Mutating a minibinder against a DLP12 prophage DNA packaging protein

The target is the DNA packaging protein of the DLP12 prophage, from Gammaproteobacteria: MCIRDRLTRAQADAQELKNARDSAEVVETAFCTFVLSRIAGEIASILDGLPLSVQRRFPELENRHVDFLKRDIIKAMNKAAALDERVPGLLSEYIEQSG

The starting minibinder is: MSEIEEIIEELKKALKAAKKMKKIAEYLMEKQDPESSFYIELAEFKADVDSLIEDLEDLIKKLEQ

A model of the two together, with the target as the first chain:
């Protein structure tokens, strides 16, 4: 086996490792965005009844604190869902570039 | 445990979950090209989560007074 054959094989092995890492990062990204969506839903579930109870018990507390909280969680949930919807497109782009 | 203490504990659970979302978003951003549209979307999500954290902390603080 000549030196050039060993270099060619080493280059192929390096490319295979890079491709495997890139695939794992796409899968990890999909998992993480799914987890973000689930956590946002958990927060929404926790807060679903709390703002009304707080308003009744503490009328001196401005309604804007409660309303901002509701708005913030809705925005986070919508953004997390939008991120999760991007994952199939990112995978498709990766496959086409690799092909 | 009083009703106010229960409300505070539930808000603290939401705060802990929001901080976890922030950490995950930061982790994903470290792996992305800063010029990509996905990085920008993650940064906007993180900014929304930062606002949520701030609002939760402010409300908890007021209830503990």
């Amino acid at each position: 086996m000549c030196i050039r054959d060993r270099l060619t094989r080493a280059q192929a092995d390096a490319q295979e490792l890079k491709n495997a890492r890139d695939s794992a990062e796409v899968v990890e990204t999909a998992f993480c965005t799914f987890v973000l969506s689930r956590i946002a839903g958990e927060i929404a579930s926790i807060l679903d009844g709390l703002p009304l109870s707080v308003q009744r018990r503490f009328p001196e507390l401005e309604n804007r604190h409660v309303d901002f909280l509701k708005r913030d969680i809705i925005k986070a949930m919508n953004k997390a869902a939008a991120l999760d919807e991007r994952v199939p497109g990112l995978l498709s782009e990766y496959i086409e570039q690799s092909g | 445990m009083s009703e106010i203490e229960e409300i505070i504990e539930e808000l603290k659970k939401a705060l802990k979950a929001a901080k976890k979302m922030k950490k995950i978003a930061e982790y994903l951003m470290e792996k992305q090209d800063p010029e990509s549209s996905f990085y920008i979307e993650l940064a906007e999500f993180k900014a929304d989560v930062d606002s949520l954290i701030e609002d939760l902390e402010d409300l908890i603080k007021k209830l503990e007074q």

All structures and binding outcomes here are computed predictions; none has been measured.

What does E41M do in the binder's second helix? The modelled interface improves. E41 forms a salt bridge with the target's R86, whereas methionine lies against A82 and L83, a nonpolar patch that probably suits it. This variant becomes the template.

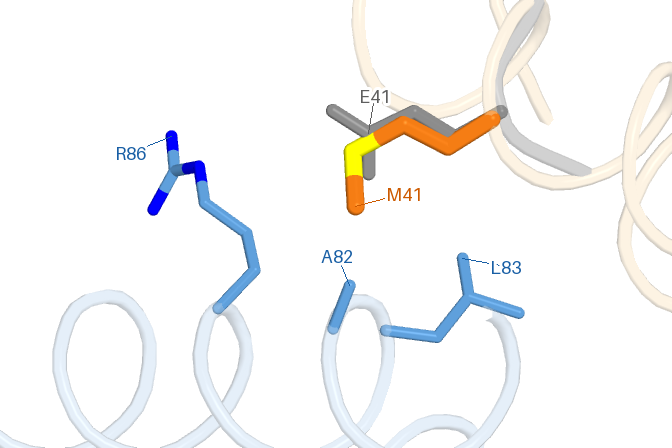
E41M near the target's A82, L83 and R86, with the old side chain gray, the new one orange and target residues blue. Throughout, dashed lines are the polar contacts of just the one model drawn; a bond that most other predictions lack is treated as absent in the text.

How about A17G in the first helix with D48S in the second? Predicted binding is much stronger. Glycine only grazes the target's I39 and I43, where alanine rested on I43. Position 48 leaves the target's K75 and K79, and serine meets L83 and hydrogen-bonds to R86. The binder shifts, perhaps because smaller residues allow a different fit, though neither mutation can take sole credit. Both join E41M in the template.

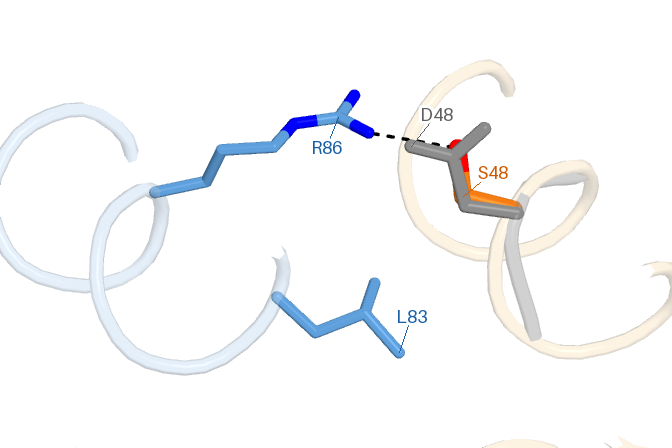
D48S with the target's L83 and R86, the old binder overlaid on the new pose.

What happens with E10D and S51D, one in each helix? The binder is predicted to bind worse. The shorter acid at 10 moves from the target's L50 to I46, and position 51 trades a hydrogen bond to K79 for a salt bridge with K75. The pose shifts, breaking the binder's E6 salt bridge to R57. The template stays.

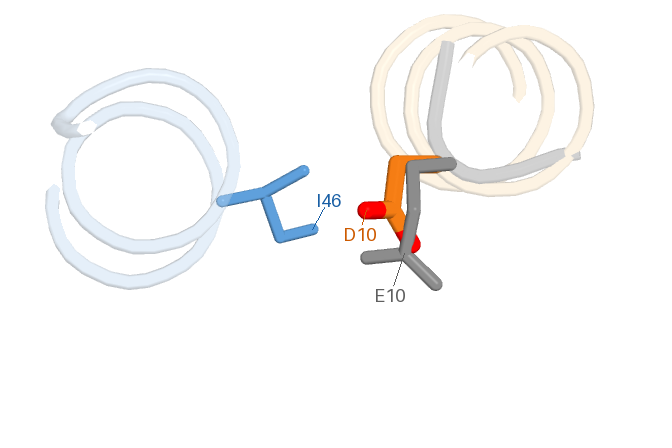
E10D with the target's I46, the old binder overlaid on the new pose.

And Q32H in the loop, with D55G in the second helix? This is a predicted loss. The hydrogen bond from 32 switches from the target's Q97 to T29. Glycine cannot keep D55's salt bridge with K79, and its backbone bonds to H65 as the binder moves. Neither mutation is kept.

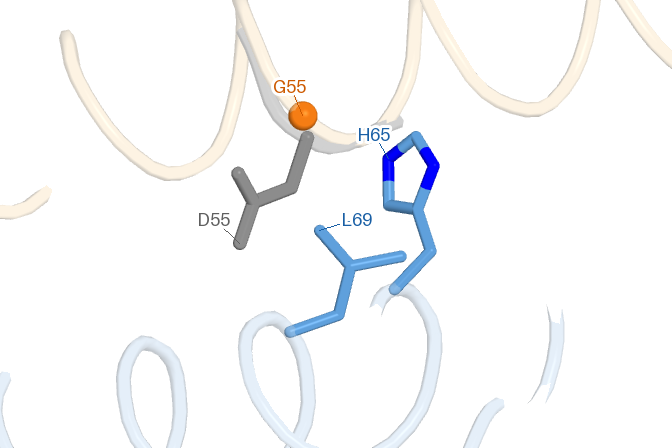
D55G with the target's H65 and L69, the old binder overlaid on the new pose.

Can the first helix take A14Y and Y27R? The modelled interface deteriorates sharply, leaving no reliable pose. In the template, A14 sits against the target's I43, while Y27 touches C32 and hydrogen-bonds to E28. Tyrosine may be too bulky at 14, but the arginine could also be responsible.

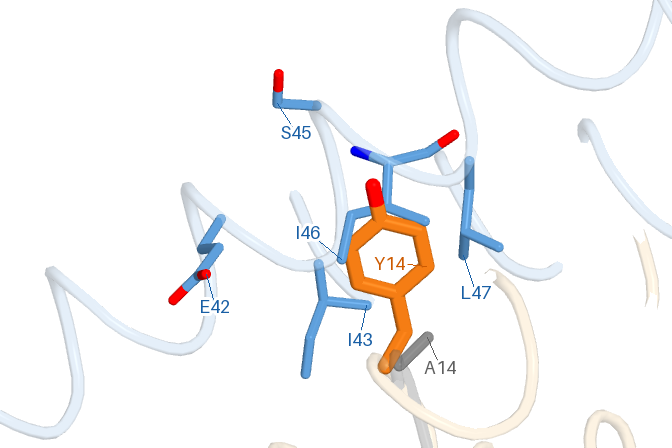
A14Y overlaid on the template's pose, near the target's E42, I43, S45, I46 and L47.

What about I7L, in the same helix? It is predicted to be strongly deleterious. Isoleucine contacts the target's V54 and R57; leucine contacts L50 and V54 in a shifted pose that lacks the E6 bridge to R57. Both residues are equally large and nonpolar, so branching probably matters here.

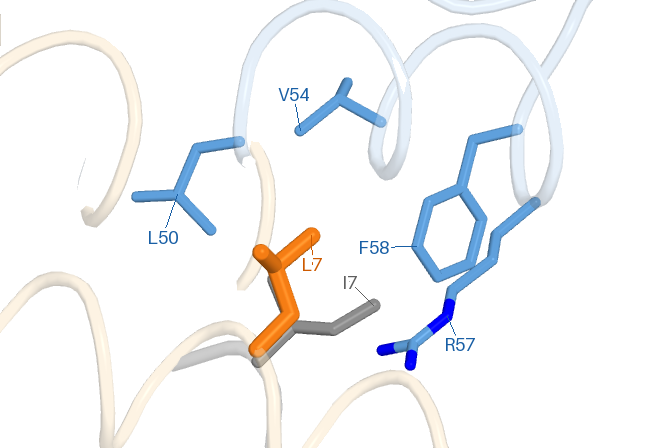
I7L with the target's L50, V54, R57 and F58, the old binder overlaid on the new pose.

Do L42M and E44Q in the second helix change anything? Together they are predicted to be neutral. Methionine keeps leucine's nonpolar contact with the target's L90, and position 44 hardly reaches R86 with or without its charge. The template is unchanged.

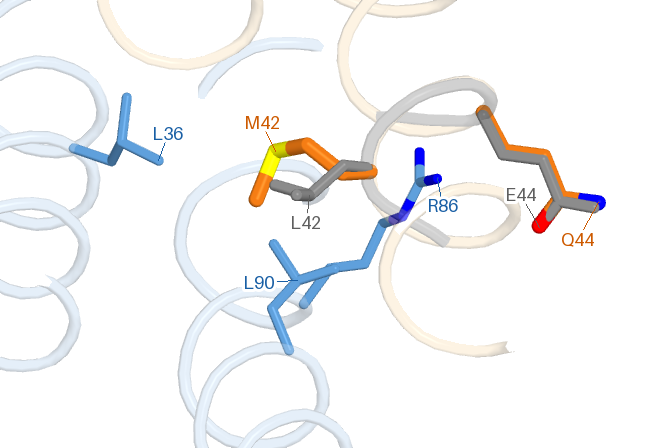
L42M and E44Q with the target's L36, R86 and L90.

How do L52F and D55Q fare farther along that helix? Predicted binding is far weaker. L52 nestles among the target's I43, A76 and A80. Phenylalanine keeps I43 but otherwise meets L47, L61, H65, V66 and L69, while Q55 leaves K79 for E60. The larger ring or the missing salt bridge may displace the binder.

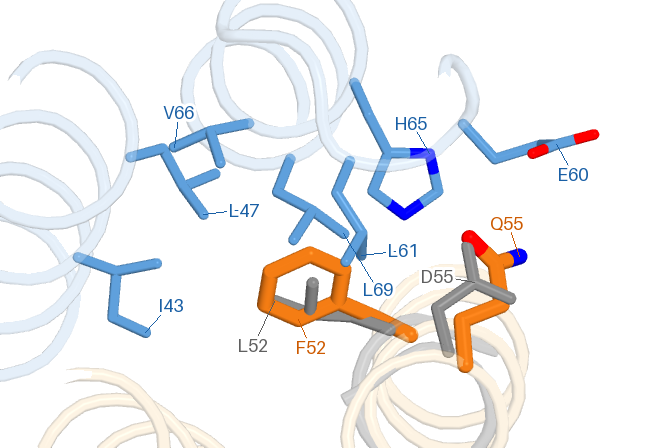
L52F and D55Q with the target's I43, L47, E60, L61, H65, V66 and L69, the old binder overlaid on the new pose.

What if M21L, in the first helix, accompanies D55G? The result is a large predicted loss, with no dependable pose. The template's M21 lies across the target's L36, I39 and A40, where branched leucine may fit poorly. D55G also removes the charge that pairs with K79, so the blame cannot be assigned.

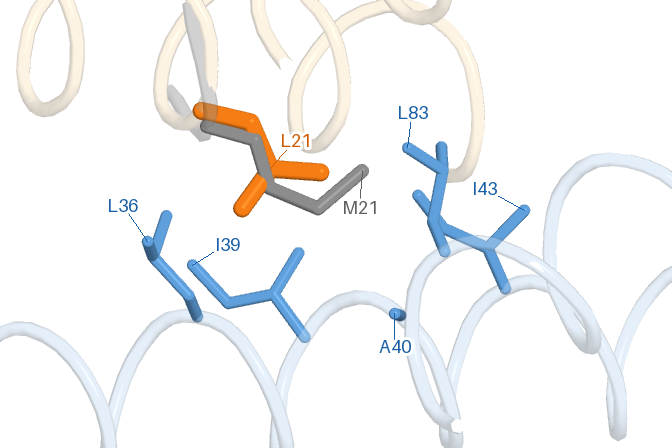
M21L overlaid on the template's pose, near the target's L36, I39, A40, I43 and L83.

What comes of E10N and L52A, on opposite helices? This variant is predicted to bind much worse. N10 loses the target's L50 and merely brushes I46. A52 makes no lasting contact where leucine reached I43, A76 and A80, plausibly leaving a nonpolar gap.

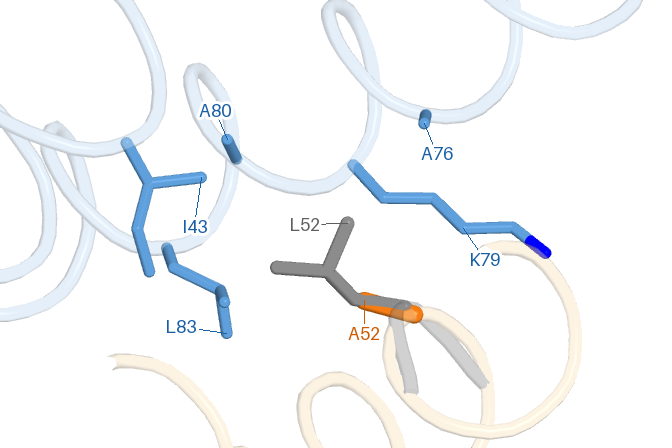
L52A with the target's I43, A76, K79, A80 and L83.

What about F45E and L63A in the second helix? Predicted binding is about the same, and the template stays. F45 contacts the target's L36, L83, V87 and L90. Glutamate retains L83 and L90 and adds a salt bridge with R86, which may offset the lost ring. Alanine at 63 still reaches L69.

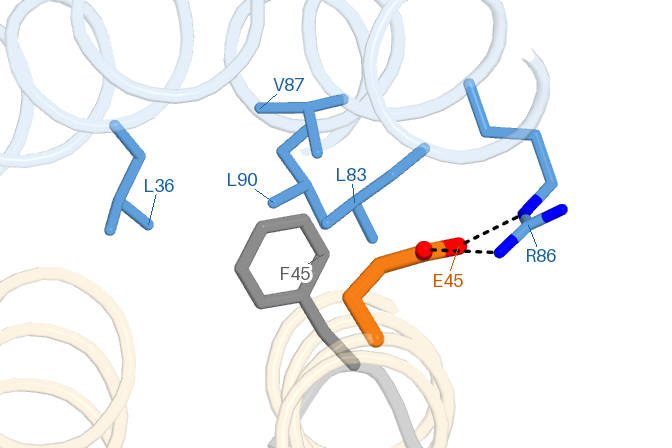
F45E with the target's L36, L83, R86, V87 and L90.

What follows from restoring alanine with G17A, alongside D55S? The modelled interface deteriorates badly. A17 rests on the target's I43 again, while S55 gives up K79 to touch L69 and hydrogen-bond to D72. Either the added methyl group or the lost charge could drive the accompanying shift in pose.

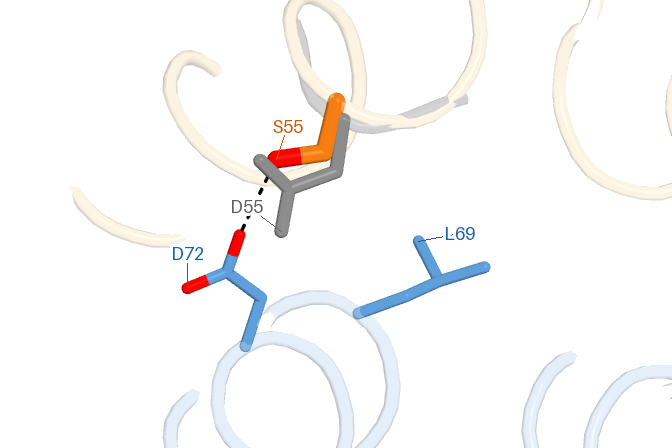
D55S with the target's L69 and D72, the old binder overlaid on the new pose.

How does S51N do alone, in the second helix? It brings a large predicted loss. Serine hydrogen-bonds to the target's K79, but asparagine only skims D72, and the pose shifts. With the earlier variant containing S51D, this suggests that a small hydroxyl suits the site.

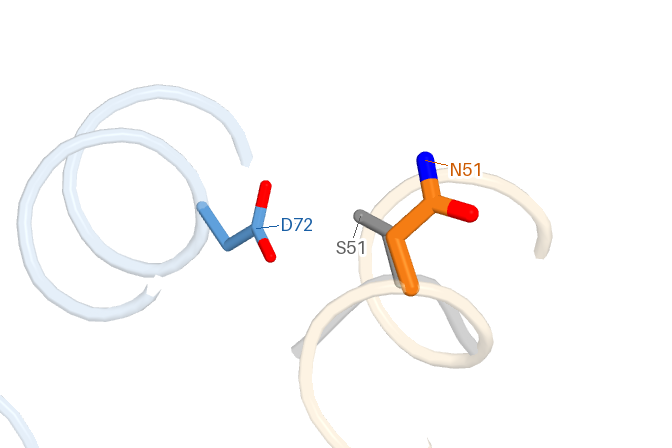
S51N with the target's D72, the old binder overlaid on the new pose.

Does M21Y suit the first helix? It is predicted to be severely deleterious, and no credible pose emerges. A rigid ring with a polar tip probably cannot follow the target's L36, I39 and A40 as flexible methionine does.

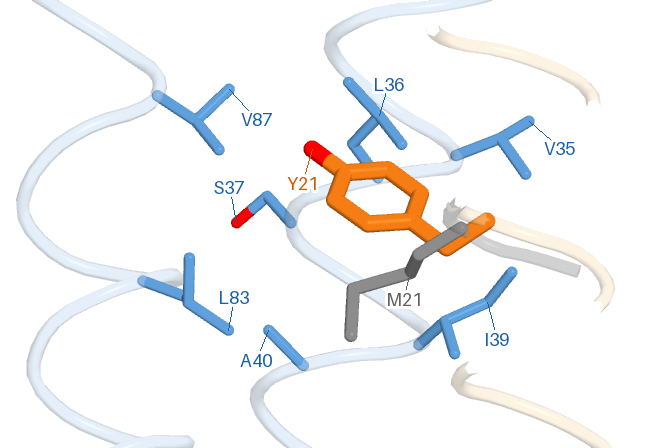
M21Y overlaid on the template's pose, near the target's V35, L36, S37, I39, A40, L83 and V87.

What does E3L do at the start of that helix? The modelled interface is essentially unchanged. Leucine loses the salt bridge with the target's R57 but still lies against it. The binder's E6 also pairs with R57, which may make E3's charge dispensable. The mutation is not adopted.

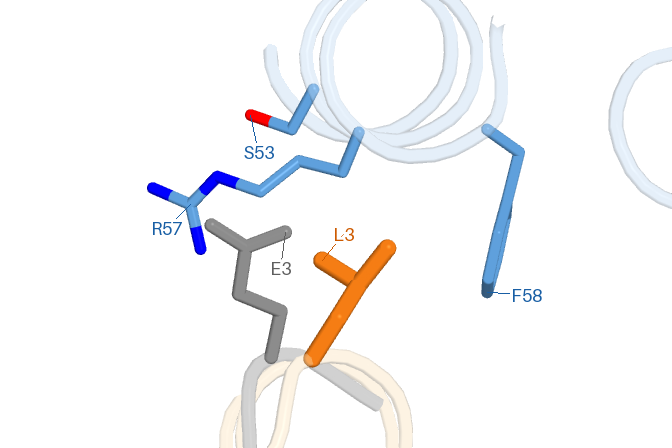
E3L with the target's S53, R57 and F58.

And K62N, near the end of the second helix? It is predicted to be neutral, so the template stands. Lysine's salt bridge with the target's D72 disappears and asparagine finds no steady partner, suggesting that this outlying pair adds little.

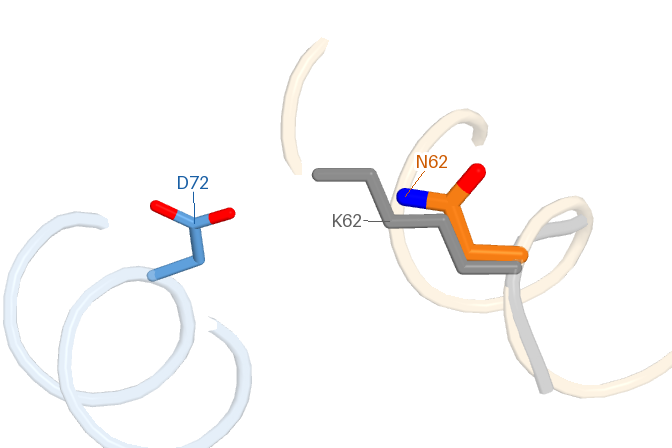
K62N with the target's D72.

How does the first helix respond to M21W? Predicted binding is much weaker, without a trustworthy pose. Tryptophan is largely nonpolar, but its double ring probably fits poorly where methionine meets the target's L36, I39 and A40. Since the leucine and tyrosine variants also lose their poses, shape appears to matter beyond hydrophobicity.

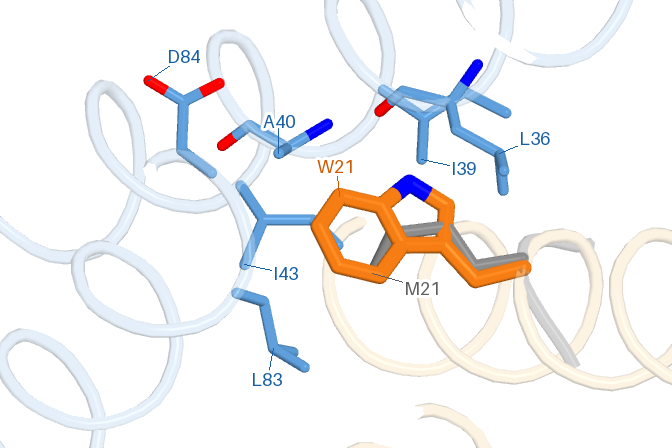
M21W overlaid on the template's pose, near the target's L36, I39, A40, I43, L83 and D84.

The best design overall carries A17G, E41M and D48S, and is predicted to bind far better than the start, with a confidently modelled interface: MSEIEEIIEELKKALKGAKKMKKIAEYLMEKQDPESSFYIMLAEFKASVDSLIEDLEDLIKKLEQ

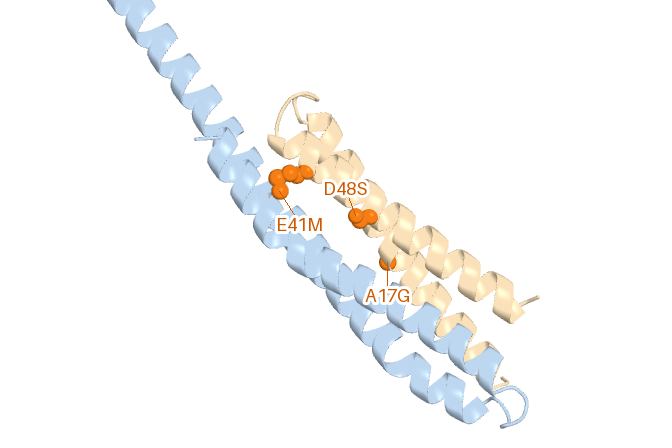
The final complex, with the target pale blue, the binder pale orange and side chains that differ from the start as orange spheres.

Against this target, the predictions favor two helices with closely fitted nonpolar side chains. On the binder's first helix, that means isoleucine at 7 against the target's V54 and R57, and flexible methionine at 21 against L36, I39 and A40. On the second, it means methionine at 41, which ends up beside the target's L90 and E93, and probably leucine at 52 among I43, A76 and A80. Small residues at 14 and 17 also seem favored, although they change only in paired mutations.

The preferred polar contacts are the binder's S48 with the target's R86, and S51 and D55 with K79. The evidence is clearest for S51; every variant lacking D55 is a predicted loss, but each carries a second mutation. Binder positions 3, 42, 44, 45, 62 and 63 tolerate the replacements tried without a predicted gain. The models argue against aromatic rings at 21, leucine at 7 and asparagine at 51, and for caution with any change that moves the binder from this pose, even one that adds new contacts.